# Substitutions in a minibinder against a Nisaea response regulator

Target, a response regulator from Nisaea: MEQSQSNVHHRNDTVEQVILVVDDEPEICDYVETVAEEMGIAAVTSVTAKQFMQLYGTTRPAGIVMDIVMPDMDGIELVQWLGEQGHGIPVLLMSGYTPTYADSLVDIAKGCGVRISGRLTKPFAIDDLEAALTALVRPQVSDAQPGTGASDT

Starting binder: MSERRRRELLREALEIYREFIKNIKNKKYRRILRKFVRKYLRRIEKLSDEERAEAQRRYERVMAFIYAQSQ

The predicted pose of the binder on its target:
């Protein structure tokens, strides 16, 4: 599609949400991208944390799907980096079958102000991924002021 | 292996996957899997033989899981 394409009508006017996906297994990235595209969500994929950080700077996504284990960066480091960006973009975690590291990462994300919208354990079914992506890109009812203190921005 | 022969092998693999997918009852799953297979085949076309073997193992694990969930 050309950037000059007007999208002047049709159902795609309000579905140009973009997610960023980072996973060192390209077939997982392809799987997530395929399901997202079927839902009308554009996905940009990366297989290293460095690629992800470059894309983050130029994409401004509605949500992030990230693996907790990557070869070039610890998941904790990436979550901390996301917290430093301060944009509040929600994160969907993908993890293997080892829950203890994922639990620790969720705790650290809370401390860094990174919103975790959910977690998927690999391997995950199409319906579970769809539900998780729906939750990831939904405009959040965050006016609920969960623990933010409400007075700061 | 020549690029021409490599493309022929990929086309044969696609036909096998197409037959596999036809037996899935859920129409949405069939559509998603067909797109997934096309993305995969495009990706592995550029890989070395060693990289392709590794990618194929991971891909088949994902496909088997999705297939089991679609029954």
């Amino acid at each position: 599609m050309e950037q000059s394409q007007s999208n002047v009508h049709h159902r795609n006017d309000t579905v140009e949400q973009v997610i960023l996906v980072v996973d060192d297994e390209p077939e997982i990235c392809d799987y997530v991208e395929t399901v997202a595209e079927e839902m009308g969500i554009a996905a940009v994929t990366s297989v290293t944390a460095k690629q992800f950080m470059q894309l983050y700077g130029t994409t401004r996504p509605a949500g992030i799907v990230m693996d907790i284990v990557m070869p070039d960066m610890d998941g904790i480091e990436l979550v901390q980096w996301l917290g430093e960006q301060g944009h509040g973009i929600p994160v969907l975690l993908m993890s293997g079958y080892t829950p203890t590291y994922a639990d620790s990462l969720v705790d650290i994300a809370k401390g860094c102000g990174v919103r975790i919208s959910g977690r998927l354990t690999k391997p995950f079914a199409i319906d579970d991924l769809e539900a998780a992506l729906t939750a990831l890109v939904r405009p959040q009812v965050s006016d609920a002021q969960p623990g933010t203190g409400a007075s700061d921005t | 292996m020549s690029e021409r022969r490599r493309r022929e092998l990929l086309r044969e693999a696609l036909e096998i996957y197409r037959e596999f997918i036809k037996n899935i009852k859920n129409k949405k799953y069939r559509r998603i899997l067909r797109k997934f297979v096309r993305k995969y085949l495009r990706r592995i076309e550029k890989l070395s033989d060693e990289e392709r073997a590794e990618a194929q193992r991971r891909y088949e694990r994902v496909m088997a899981f999705i297939y089991a969930q679609s029954q």

All structures and effects described here were predicted by a model, and real binding may differ.

## I32D

For predicted binding to the target, I32D was very harmful. In the binder's second helix, I32 had rested against target E38 and I126, whereas the aspartate design could not be placed reliably. A negative charge was probably unwelcome between an acidic side chain and a hydrophobic one. The starting design remained the current lead.

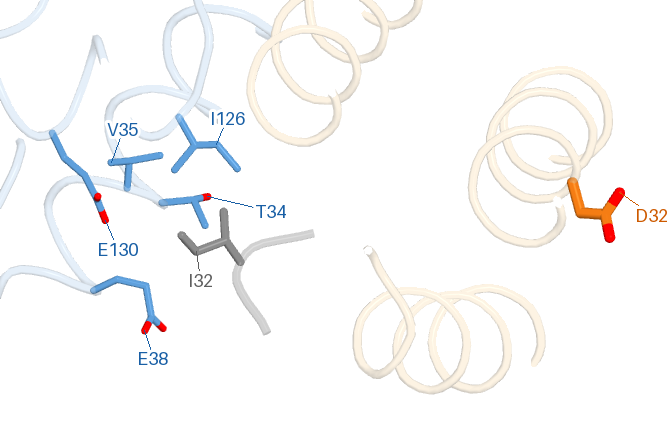
I32D laid onto the earlier pose, with the old side chain gray, the new one orange, and target T34, V35, E38, I126 and E130 blue. Each close-up shows one of several predicted models, with close polar atoms joined by dashes; only those that persist from model to model count as bonds in the text.

## R58F

With R58F, the design ranked below the current lead in predicted binding. R58, in the binder's third helix, had formed a salt bridge with target E27, which phenylalanine only grazed. New contacts appeared elsewhere, but binder Y29 lost its hydrogen bond to target D127, and binder K39 no longer lay against target E33 and T34. The losses apparently outweighed the gains, and R58 stayed.

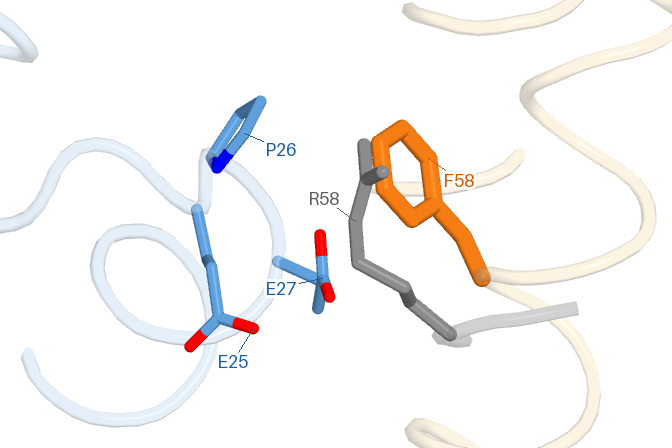
R58F beside target E25, P26 and E27.

## K39Y

Once K39Y was made, the modelled interaction was severely undermined. From the second helix, binder K39 had reached across target D30, E33 and T34, forming salt bridges with E33 and E37. The tyrosine design found no dependable placement, plausibly because a bulky, neutral ring could not complement this acidic patch. K39 was retained.

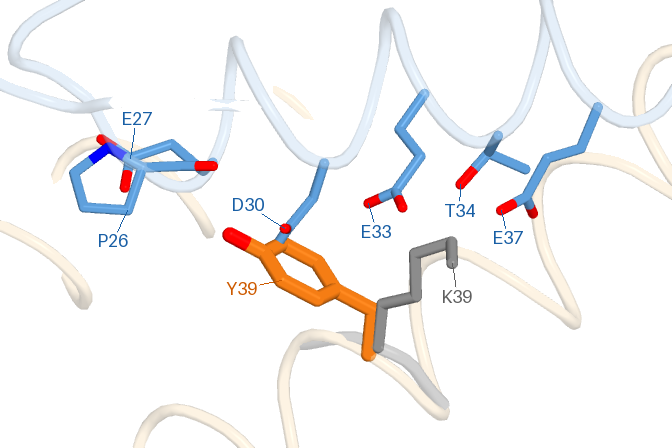
K39Y laid onto the earlier pose, near target D30, E33, T34 and E37.

## F65T

F65T made essentially no difference to predicted binding. Threonine met target P123 and F124 from the third helix just as phenylalanine had, suggesting that this target loop did not require an aromatic partner. The substitution was not carried forward.

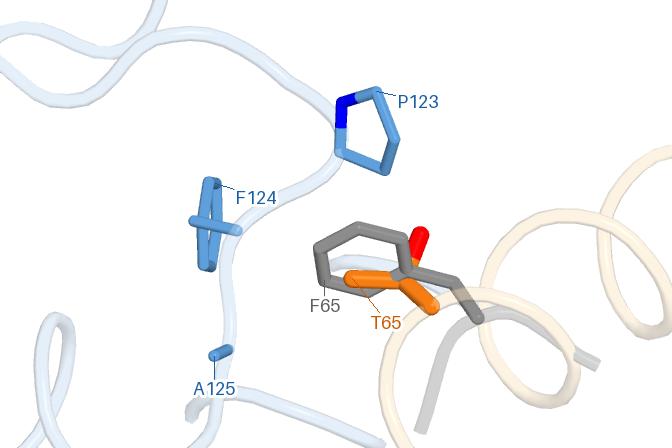
F65T facing target P123, F124 and A125.

## I32T

For computed binding, I32T was harmful. Threonine kept the contacts with target E38 and I126 and added V35, so lost contacts did not explain the result. Its hydroxyl group may have suited this partly hydrophobic site less well than isoleucine's hydrocarbon chain. The current lead kept I32.

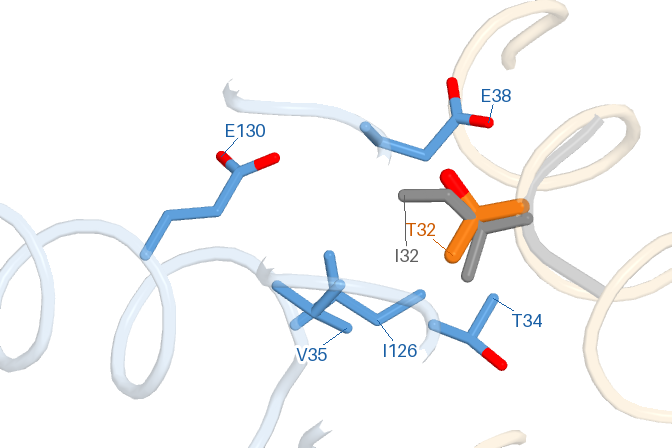
I32T among target T34, V35, E38, I126 and E130.

## V62I

With V62I, the design was predicted to bind better than the current lead. Valine, in the third helix, had only skimmed target I28 and Y31. Isoleucine, one carbon larger, settled against both and against target E27, which binder Y40 now met too. The extra carbon probably filled spare room beside a hydrophobic surface. This design became the current lead.

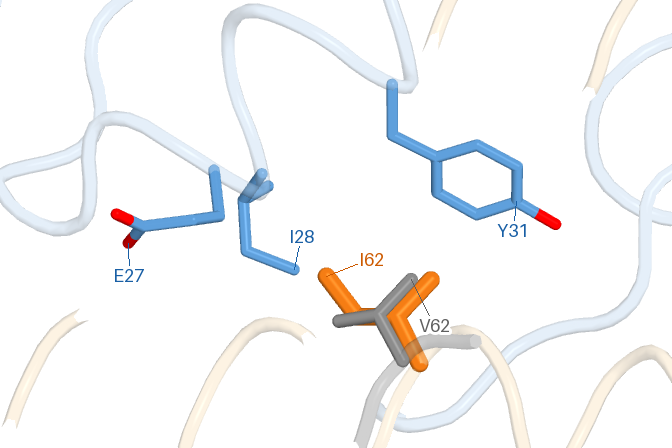
V62I next to target E27, I28 and Y31.

## M1P

Once M1P was made, the predicted interaction stayed much as in the current lead. Neither residue at the binder's N-terminus made a lasting contact with the target. Binder I66 lost its contact with target I126 at no evident cost, and M1 was kept.

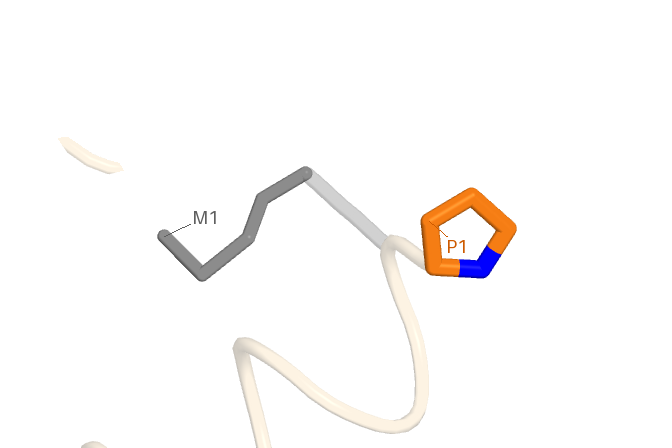
M1P with the old binder laid onto the new pose and no target residue close enough to draw.

## Q69H

Q69H left expected binding about the same. Near the end of the third helix, glutamine had leaned on target A125, which histidine scarcely reached. That contact seemed to contribute little, and the substitution was set aside.

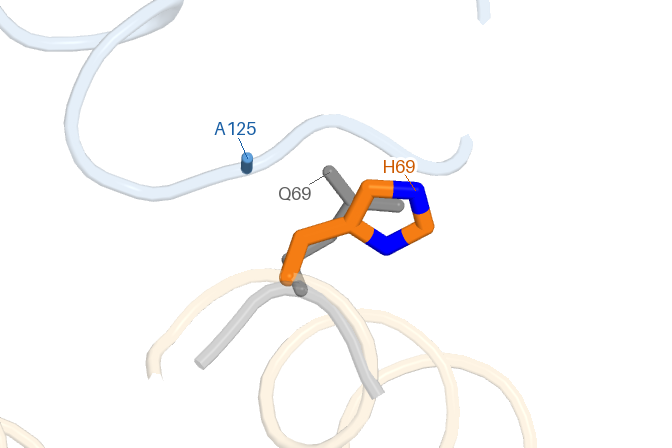
Q69H near target A125.

## F65Y

For modelled binding, F65Y was inconsequential. Both rings lay against target P123, F124 and A125, and the added hydroxyl found no new partner. Together with F65T, this suggested that the position tolerated changes in size and polarity. F65 remained.

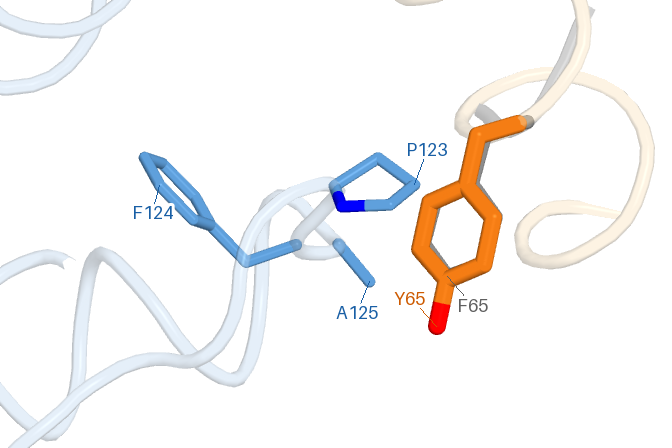
F65Y alongside target P123, F124 and A125.

## K28R

With K28R, the design ranked alongside the current lead in predicted affinity. Arginine preserved the salt bridge from the second helix to target E130, though not lysine's close fit against it. The shared positive charge may have been what counted, and lysine was kept.

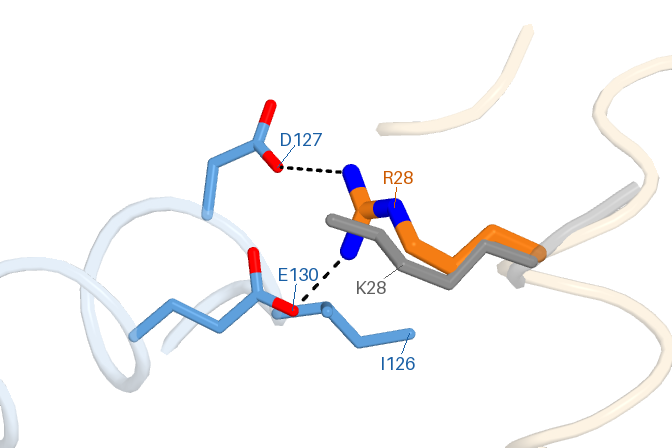
K28R near target I126, D127 and E130.

## K35R

Once K35R was made, the computed interaction was preserved at about the same strength. This second-helix lysine had formed a salt bridge with target E38, while arginine paired with both E37 and E38. Binder F36 also gained contact with target T34. The added contacts brought no clear advantage, and the current lead stood.

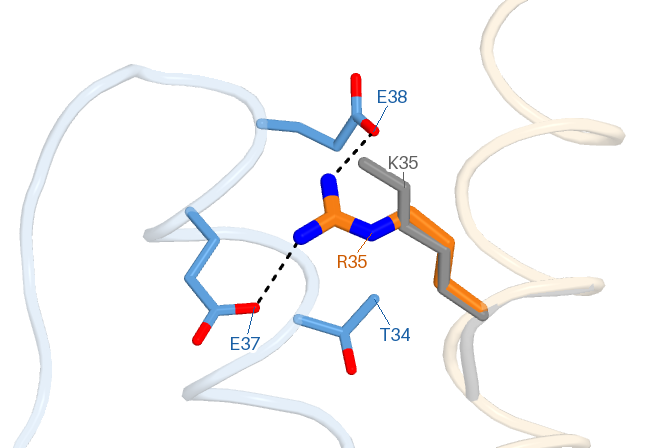
K35R beside target T34, E37 and E38.

## K35S

K35S made predicted binding neither clearly stronger nor weaker. Serine gave up the salt bridge to target E38 and only brushed target T34, which binder F36 again contacted. The bridge appeared dispensable, perhaps because water competes well for exposed charges. The substitution was not adopted.

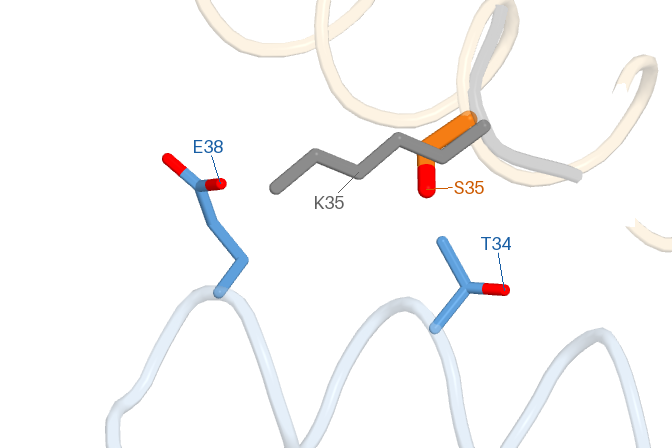
K35S with target T34 and E38.

## I32T revisited

Tried again with I62 in place, I32T was detrimental to predicted binding. This time threonine held on to target I126 but lost E38, while binder Y59 gained contact with target E27. The two threonine designs fell behind with different contacts, pointing to reduced hydrophobic bulk as the likely common cause. I32 stayed.

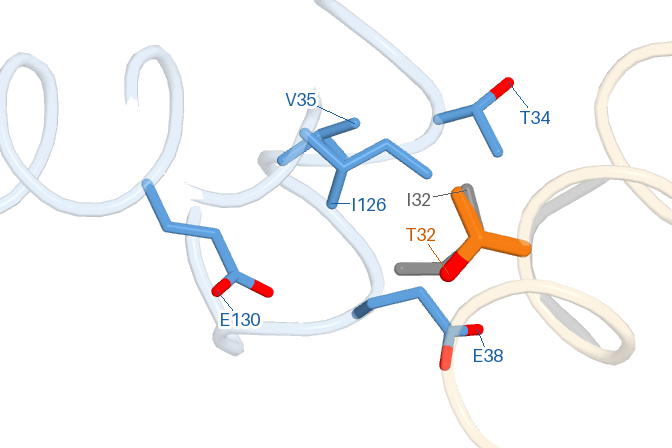
I32T surrounded by target T34, V35, E38, I126 and E130.

## Y40K

With Y40K, the design ranked far below the current lead in expected affinity. The second-helix tyrosine had rested on target E27, whereas lysine made only glancing contact with target D30. Binder I66 also lost target I126, but that had been harmless with M1P, so the contacts did not fully explain so large a drop. The ring may have helped brace the binder's helices, and it was retained.

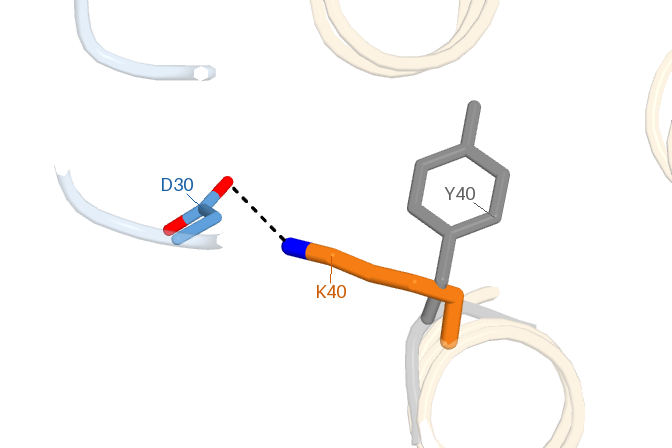
Y40K near target D30, with the old binder laid onto the new pose.

## R43K

Once R43K was made, the modelled interaction was strengthened. Lysine kept the salt bridge from the second helix to target D30 but gave up arginine's contact with target P26. Binder Y59 now lay against target E27 and D30 and hydrogen-bonded to D30, while binder Y40 and R58 lost contact with target E27 and E25, respectively. The smaller cation may have made room for Y59. This design became the current lead.

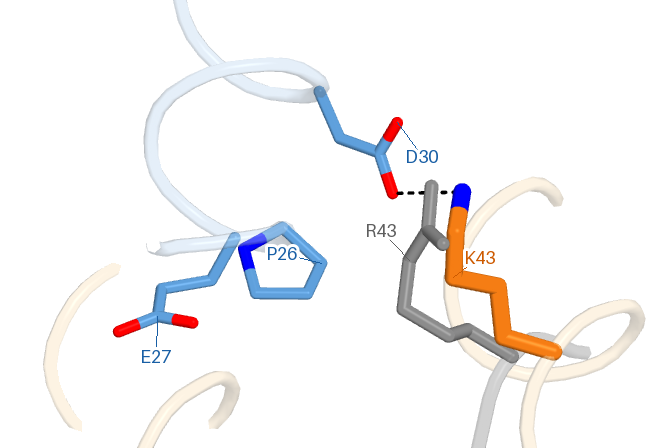
R43K facing target P26, E27 and D30.

## F36Y

F36Y left computed binding about level. In the second helix, phenylalanine had sat against target E27, D30 and Y31. Tyrosine kept D30 and Y31 and exchanged the E27 contact for a hydrogen bond to that residue's backbone. The bond perhaps only repaid the cost of stripping water from the hydroxyl, and F36 was kept.

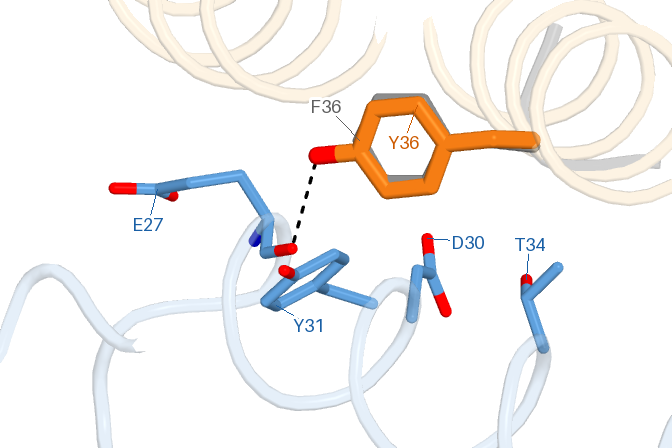
F36Y among target E27, D30, Y31 and T34.

## The final design and what the target favored

The best design carried V62I and R43K and ranked far above the start in predicted binding.

Final binder: MSERRRRELLREALEIYREFIKNIKNKKYRRILRKFVRKYLRKIEKLSDEERAEAQRRYERIMAFIYAQSQ

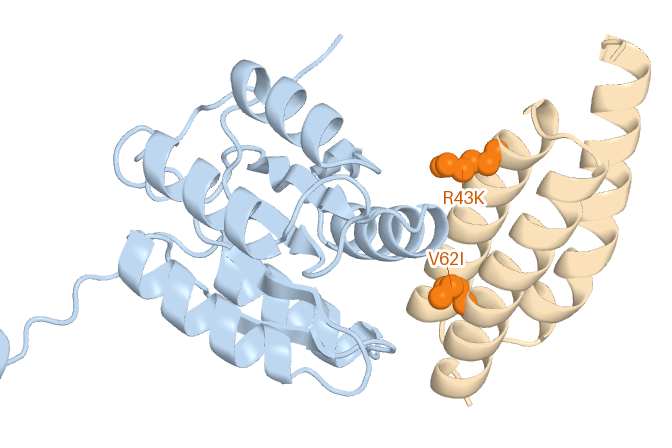
The final complex, with the target pale blue, the binder pale orange, and the V62I and R43K side chains as orange spheres.

The predictions favored hydrophobic side chains against the target's nonpolar surfaces: isoleucine at binder position 32, facing target V35 and I126, and isoleucine over valine at 62, facing target I28 and Y31. Either phenylalanine or tyrosine served at binder position 36.

They also favored positive charges opposite the target's acidic helix: lysine at binder position 39 for target E33 and E37, arginine over phenylalanine at 58 near target E27, and lysine over arginine at 43 for target D30, which binder Y59 also engaged. Binder positions 1, 28, 35, 65 and 69 tolerated the substitutions tried, without clear benefit.

The predictions argued against aspartate or threonine at binder position 32, aromatic rings in place of the charges at 39 and 58, and lysine in place of Y40, despite the acidic target surface nearby.